An antibody Fv against the glycine cleavage system H protein

The target was the glycine cleavage system H protein of Acinetobacter baumannii: MNHPSELKYARTHEWVKIEGDLVITGITDHAQDELGDLVYVETPEVGSQVTAGEQAGVVESVKTASDIHAPVSGTVVEVNTDLEDDPDFVNEDPYGKGWIYKIKPDNIADVEKLLTNAEYEAGL

The starting Fv, numbered sequentially along each chain, was: VH: EVTLKESGPALVKPTQTLTLTCTFSGFSESFNDIRAGWIRQPPGKALEWLANIYWGDGKKYNPSLKNRLTISKDTSKNQVVLTMTNMDPVDTATYYCARRDILYFDVWGQGTMVTVSS VL: DIQMTQSPSSLSASVGDRVTITCLASEDVKDGVAWYQQKPGKAPKLLIYAADNLQSGVPSRFSGSGSGTDYTLTISSLQPEDFATYYCQQAWYKPWTFGGGTKVEIK

Modelled complex:
Amino acid sequence: MNHPSELKYARTHEWVKIEGDLVITGITDHAQDELGDLVYVETPEVGSQVTAGEQAGVVESVKTASDIHAPVSGTVVEVNTDLEDDPDFVNEDPYGKGWIYKIKPDNIADVEKLLTNAEYEAGL
Amino acid sequence: EVTLKESGPALVKPTQTLTLTCTFSGFSESFNDIRAGWIRQPPGKALEWLANIYWGDGKKYNPSLKNRLTISKDTSKNQVVLTMTNMDPVDTATYYCARRDILYFDVWGQGTMVTVSS
Amino acid sequence: DIQMTQSPSSLSASVGDRVTITCLASEDVKDGVAWYQQKPGKAPKLLIYAADNLQSGVPSRFSGSGSGTDYTLTISSLQPEDFATYYCQQAWYKPWTFGGGTKVEIK
């Protein structure tokens, strides 16, 4: 399992990368491995508000489904439309092509409250 | 125990718009977390998937009917609503709402028969 | 669209018989297959999901198997209450599609 040290993590298996004043988020390598090949990813709508820890989307495989939780509160500014036809990008490249959506956070400092990779892995 | 109940007109004239309502009861989660779909079955024929709705505003439609269908939630009434425009006699069918668990429909309503004729 | 071809379209069997219904997908559907039972005048009831998982509350005489394009529903010992039409469904590609159904009649 690969959990890059430069990212931040939620206990609910979301990763966070800062890009300028935005947060990019998706599900971890651990989460995609547990789910298996994905058939569907439901993103939040662009322009909607998300609240830290609350459901913002869903990932589904043929056998199981999991909620995606927002890692920080904010406004959704972009979603990965490539996942409409190619949800398996989340399996193949969870931290690259498998990014799910971007948030303009209410408070960028909230990212500092998230887990390091070591803290995330310790709770697995 | 989750139960679903379809309601709407039994008879619709050609070109009219059909509105069907699915009322959920007995669920323990937030209604926004409920995932649902609509399926129809013409008399004596196979099942045909129409539309899905997810928590919030996620929606998917059968492409052959996409321009005619709208699915929505009314969270104040615990309802999922299907609207189908420009009805035709070939649309005569029993219409089911169903709860979706993962990719599969695990709880179905009783169905409502809709006849489209002059 | 993915076609799900069920066979046979109908069958008659005696109580206690082993019944096998097949569903052939036009492309690999990655075990994303469900089986439903529908009795006359009733809504469908989910029996099997993800090809081989028995839904809670369904009798163990029902089982699913298969992979790729070929999927099978088996009733190990047919009971009088199993008179119904059975449908397969694939859930890998949109639109989700159902098989044409198999009507099972008890002799």

All structures and effects on binding were predicted by computation, not measured.

The first round tried heavy-chain Y54F, with no predicted effect on binding. The phenylalanine, in CDR-H2, lay against target Y40, E42 and V58. The starting design had no reliable placement on the target for comparison, and it remained the baseline.

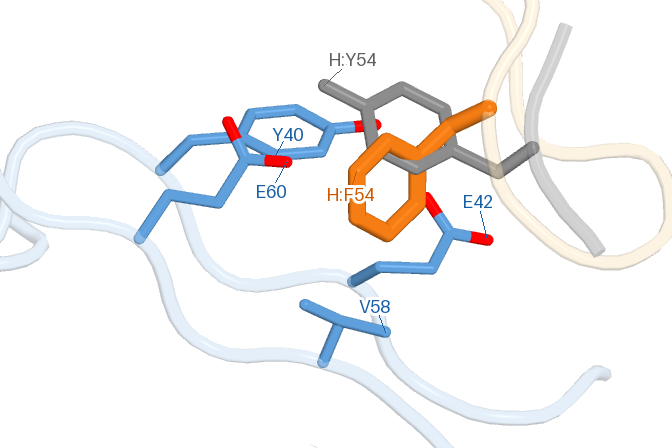
Heavy-chain Y54F, with the old side chain gray, the new one orange, and target Y40, E42, V58 and E60 blue. Each close-up shows one of several predicted models, with close polar atoms joined by dashes; the description keeps to bonds found in a majority of the models.

With heavy-chain R100T, the complex was predicted to hold less tightly than the baseline. The change removed a positive charge from CDR-H3, possibly a drawback against an acidic target, but neither model was dependable enough to show why.

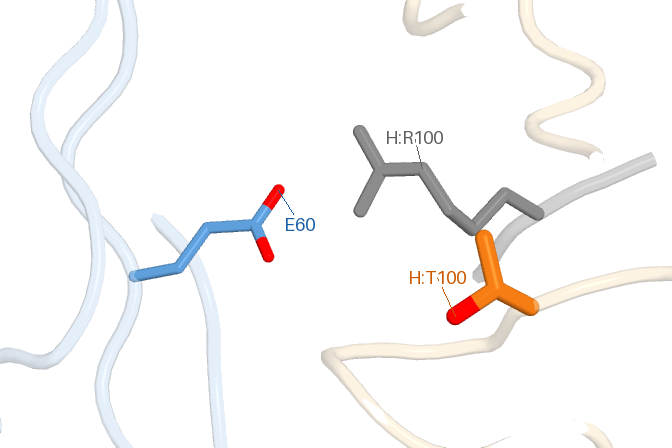
Heavy-chain R100T with target E60.

The next variant combined heavy-chain K60V with light-chain W92L and was the weaker predicted binder. CDR-H2 lost a charge and CDR-L3 a large ring. With the binding mode unresolved, neither could be blamed alone.

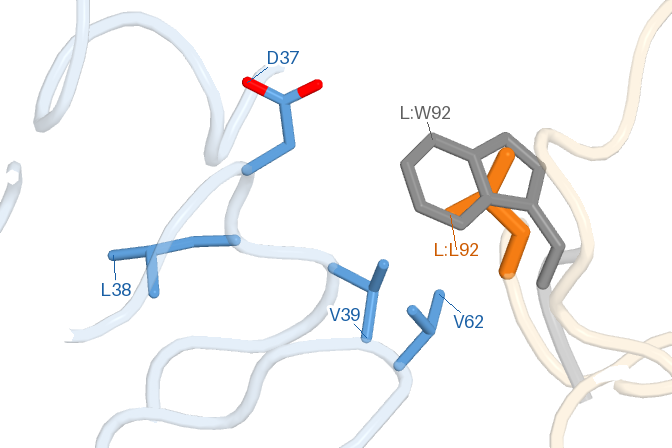
Light-chain W92L with target D37, L38, V39 and V62.

For heavy-chain W55H/Y104L, the prediction was, in a word, worse. Aromatic side chains in CDR-H2 and CDR-H3 gave way to smaller ones, but no trustworthy contacts emerged to explain the result.

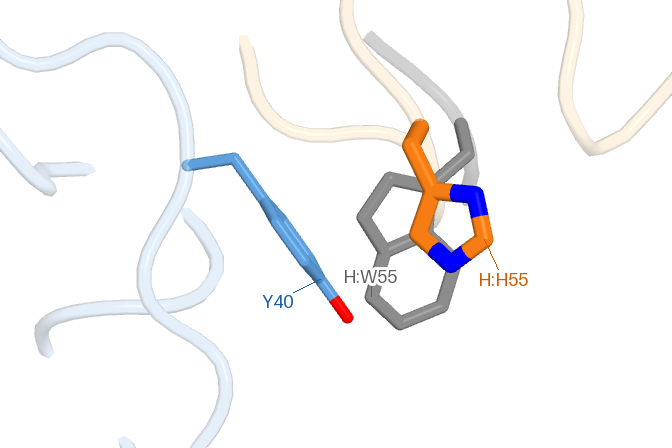
Heavy-chain W55H with target Y40, the old binder laid onto the new pose.

Modelled binding after heavy-chain W55N/D57N was poorer than that of the baseline. Neutral amides replaced a ring and a carboxylate in CDR-H2, and the Fv's position stayed uncertain.

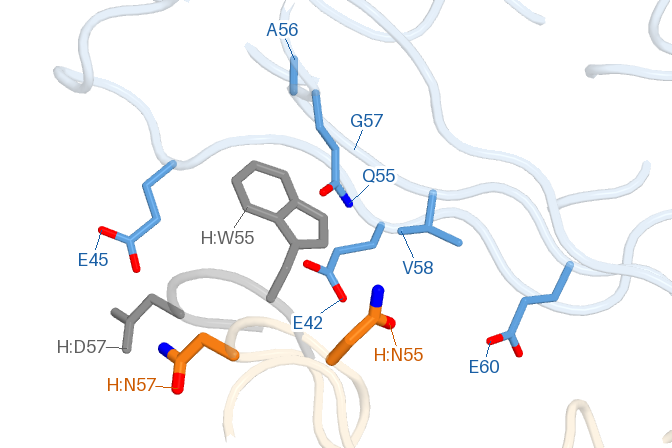
Heavy-chain W55N/D57N with target residues including E42, E45, V58 and E60.

Light-chain G32W/N53D was computed to be unfavorable. It added bulk to CDR-L1 and negative charge to CDR-L2, again without a structure firm enough to interpret.

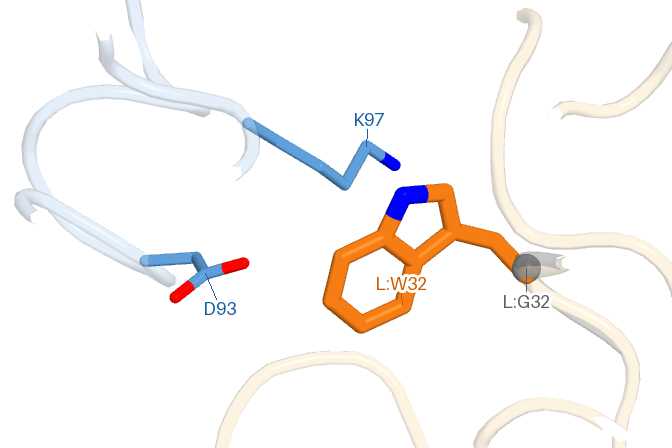
Light-chain G32W with target D93 and K97, the old binder superposed on the new pose.

The heavy-chain R35D/W55T variant was expected to bind less tightly than the baseline, still the starting design. It reversed a CDR-H1 charge and removed the CDR-H2 tryptophan, with contacts too doubtful to separate the effects.

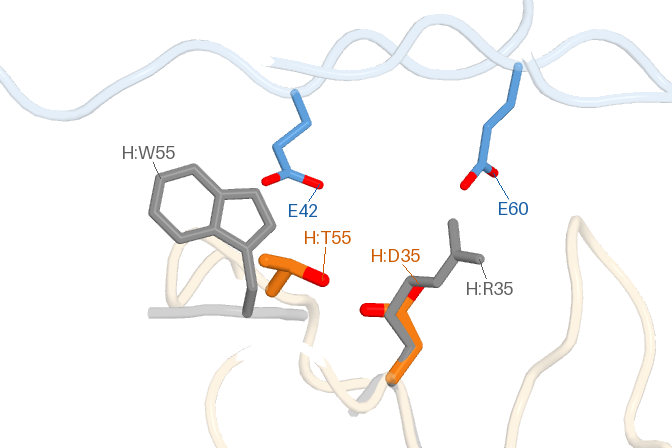
Heavy-chain R35D/W55T with target E42 and E60, the old binder overlaid on the new pose.

Heavy-chain Y54W/K60V, built next, was the stronger predicted binder and became the baseline. The Fv now had a credible placement, with heavy-chain W54 against target Y40, E42 and E60, and heavy-chain V60 just grazing target Y40. A broader ring and a short nonpolar side chain plausibly suited the surface around that tyrosine, although this round could not divide the credit.

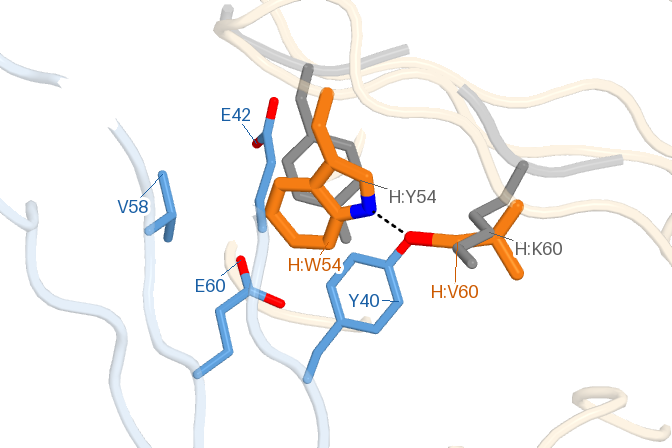
Heavy-chain Y54W/K60V with target Y40, E42, V58 and E60.

The computed verdict on heavy-chain Y104V was far worse. The CDR-H3 tyrosine had rested on target V62 and hydrogen-bonded to its backbone. Valine has neither the reach nor the hydroxyl, which may explain why the complex lost its defined arrangement.

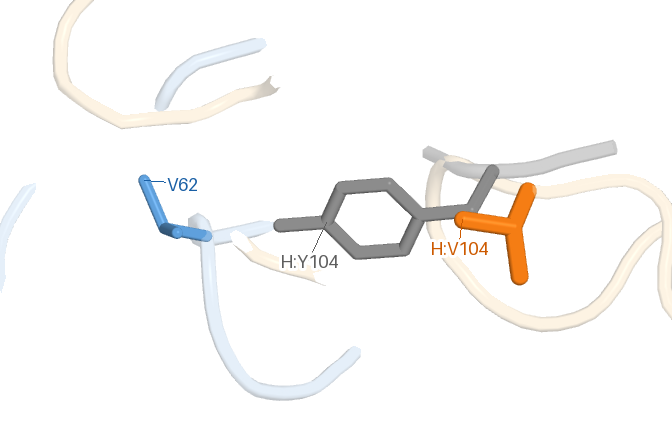
Heavy-chain Y104V with target V62.

After heavy-chain W54F/G56L, predicted binding was far better than that of the baseline, and both changes were kept. Of the tryptophan's partners, heavy-chain F54 retained only target Y40. Heavy-chain L56 preserved the glycine's backbone hydrogen bond to target E42 and added packing against target E42 and G57. Heavy-chain W55 moved from target Q55, A56 and G57 to E60 and A65, while heavy-chain L103 reached target S61. The leucine may have filled vacant space and helped reseat the loop, but it was never tested alone.

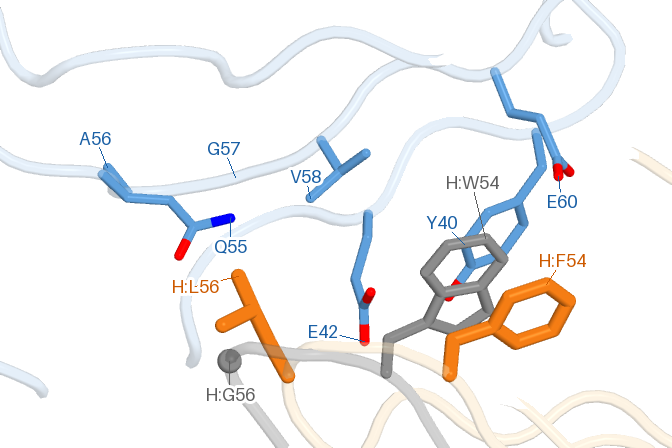
Heavy-chain W54F/G56L with target residues including Y40, E42, G57 and E60.

Heavy-chain I102N was unfavorable in the prediction. The CDR-H3 isoleucine had covered target T64 and A65, whereas asparagine lay against target K63. Heavy-chain W55 lost target E60, light-chain Y93 lost target D85, and heavy-chain D57 approached the like charge of target E45. These shifts together apparently outweighed gains that included a salt bridge from light-chain K30 to target D37.

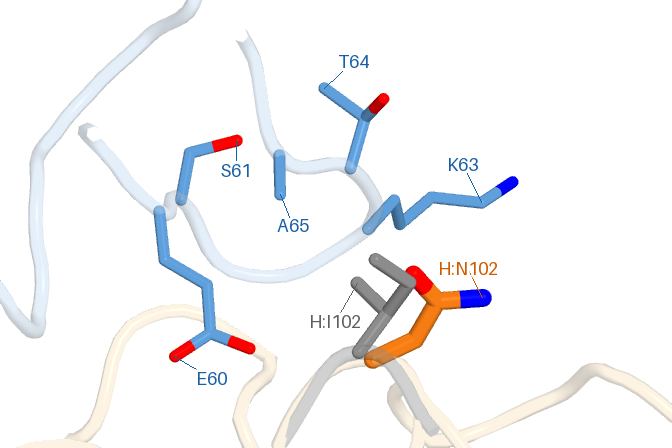
Heavy-chain I102N with target E60, S61, K63, T64 and A65.

With the reversion heavy-chain V60K, the complex was predicted to hold far less tightly. The valine had been packing against target Y40, and restoring lysine left no reliable binding mode. This single change showed that valine mattered in this baseline, probably because a compact nonpolar group fitted the ring better than a long, charged one.

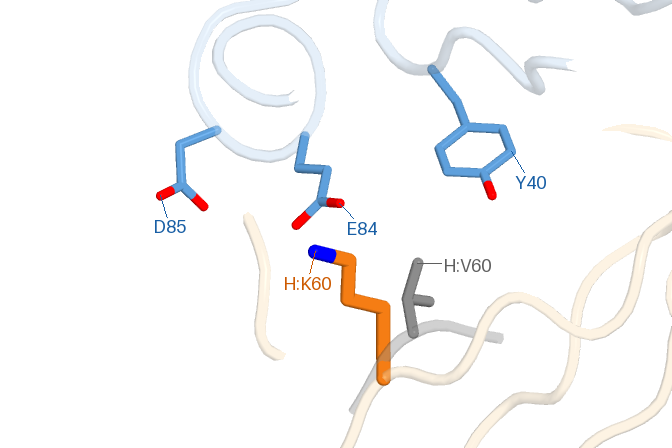
Heavy-chain V60K with target Y40, E84 and D85.

The light-chain W92K variant was modelled as the stronger binder and replaced the baseline. The CDR-L3 tryptophan had leaned on target D37 and V39. Lysine instead made a hydrogen bond to the backbone of target L38 and a salt bridge with D88, in a target helix. Light-chain Y93 also left target D85 to hydrogen-bond with D88. This acidic patch seemed better served by a charged donor than by a bulky ring.

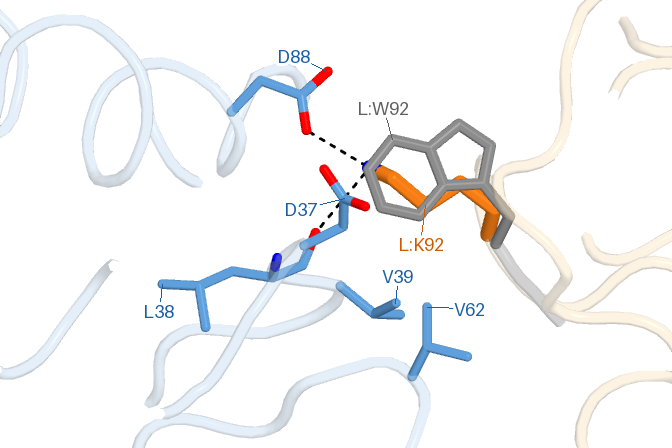
Light-chain W92K with target D37, L38, V39, V62 and D88.

Heavy-chain I102N was tried again on the new baseline, and the prediction was neutral. Isoleucine had touched target T64, while asparagine found no lasting partner. Neighboring heavy-chain L103 picked up target K63 and T64, giving up target V39 and a backbone hydrogen bond to target E60, and light-chain K92 gained contact with target D37. The cost of losing the isoleucine thus appeared to depend on the surrounding interface.

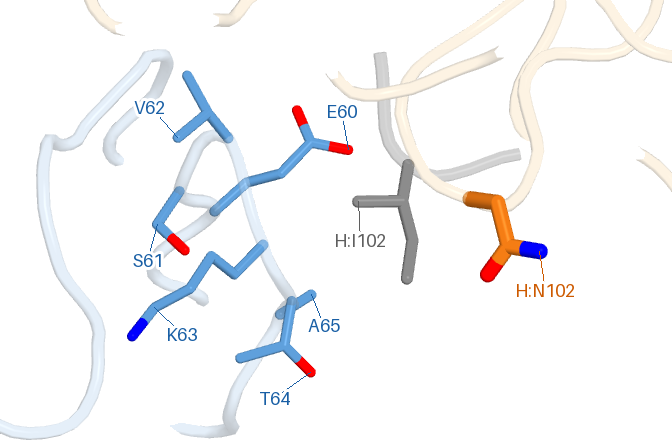
Heavy-chain I102N with target residues E60 through A65.

Predicted binding after light-chain K30R/K94F was on par with the baseline, which was retained. In CDR-L1, arginine kept the lysine's contact with target D37 and added a salt bridge. In CDR-L3, phenylalanine traded a hydrogen bond to the backbone of target E84 for packing against target V39. Heavy-chain R35 paired with target E60 and heavy-chain F54 gained contacts, but heavy-chain W55 lost target Y40, E60 and A65. Gains and losses may have cancelled.

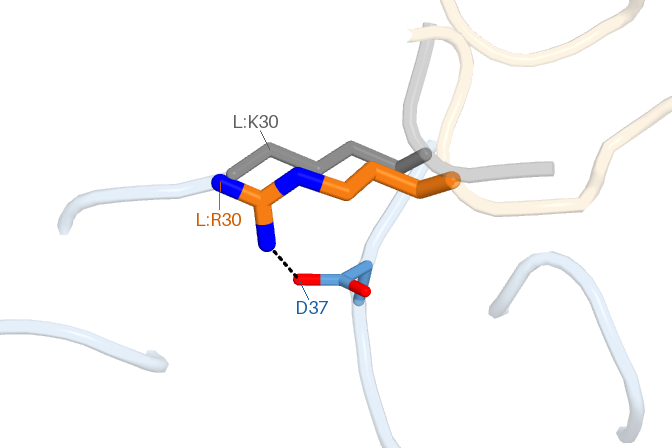
Light-chain K30R with target D37.

Heavy-chain F54M/W55N was predicted to be unfavorable. Methionine still met target Y40. Asparagine kept the backbone hydrogen bond to target E42 and the contact with V58, and hydrogen-bonded to target E60, but lacked the tryptophan's packing across target Y40, E60 and A65. Backbone hydrogen bonds from heavy-chain D57 to target E42 and from heavy-chain L103 to target E60 also disappeared. New polar contacts, including the heavy-chain R35 salt bridge to target E60, seemingly could not compensate.

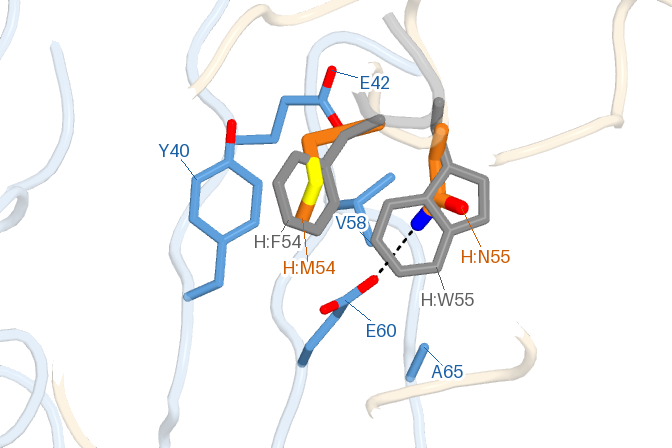
Heavy-chain F54M/W55N with target Y40, E42, V58, E60 and A65.

The heavy-chain D57I/I102Y variant was expected to bind far less tightly than the baseline. Heavy-chain I57 touched target E45 but lost the aspartate's backbone hydrogen bond to target E42. Heavy-chain W55 lost its own backbone bond to that glutamate, along with packing against target Y40 and E60. Heavy-chain Y102 kept target T64 and added A65, and heavy-chain R35 again paired with target E60. Displacement of CDR-H2 was a plausible cause, though either change could have driven it.

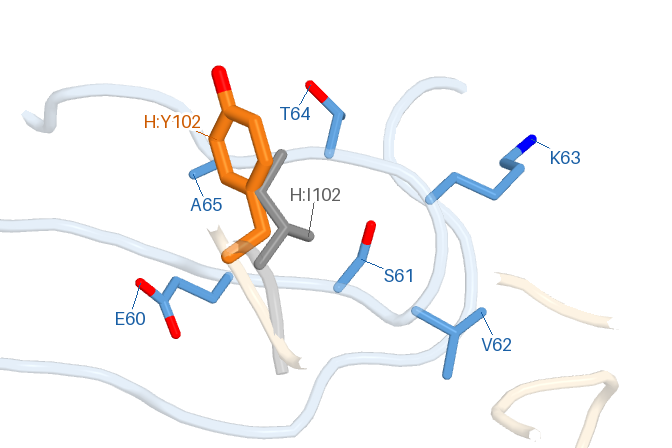
Heavy-chain I102Y with target residues E60 through A65.

The best design overall carried heavy-chain Y54F/G56L/K60V and light-chain W92K. It was predicted to bind far better than the start, with moderate confidence in the modelled interface. Its sequence was: VH: EVTLKESGPALVKPTQTLTLTCTFSGFSESFNDIRAGWIRQPPGKALEWLANIFWLDGKVYNPSLKNRLTISKDTSKNQVVLTMTNMDPVDTATYYCARRDILYFDVWGQGTMVTVSS VL: DIQMTQSPSSLSASVGDRVTITCLASEDVKDGVAWYQQKPGKAPKLLIYAADNLQSGVPSRFSGSGSGTDYTLTISSLQPEDFATYYCQQAKYKPWTFGGGTKVEIK

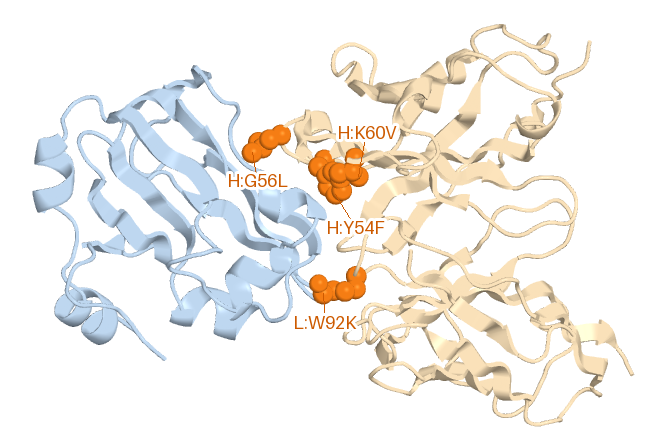
The final complex, with the target pale blue, the binder pale orange and side chains that differ from the start as orange spheres.

The predictions favored a binder that surrounded target Y40 with aromatic and compact nonpolar side chains, here heavy-chain F54, W55 and V60. Alongside, the backbone of heavy-chain residues 55 to 58 hydrogen-bonded to E42 in a target strand, with heavy-chain L56 adding packing. In CDR-H3, heavy-chain R100 supplied a positive charge for target E60, while the aliphatic heavy-chain L103 covered target V39, E60 and V62, and heavy-chain I102 met target T64. The light chain was best served by cationic and polar groups, with its K92 and Y93 at target D88, its K30 at target D37, and its K94 at the backbone of target E84.

The predictions disfavored lysine at heavy-chain position 60, threonine at 100 and valine at 104, although the tyrosine at 104 was not among the final contacts. Every variant replacing heavy-chain W55 fared worse, always in company with a second change. An added salt bridge was not enough to improve predicted binding when CDR-H2 also lost aromatic packing or backbone hydrogen bonds.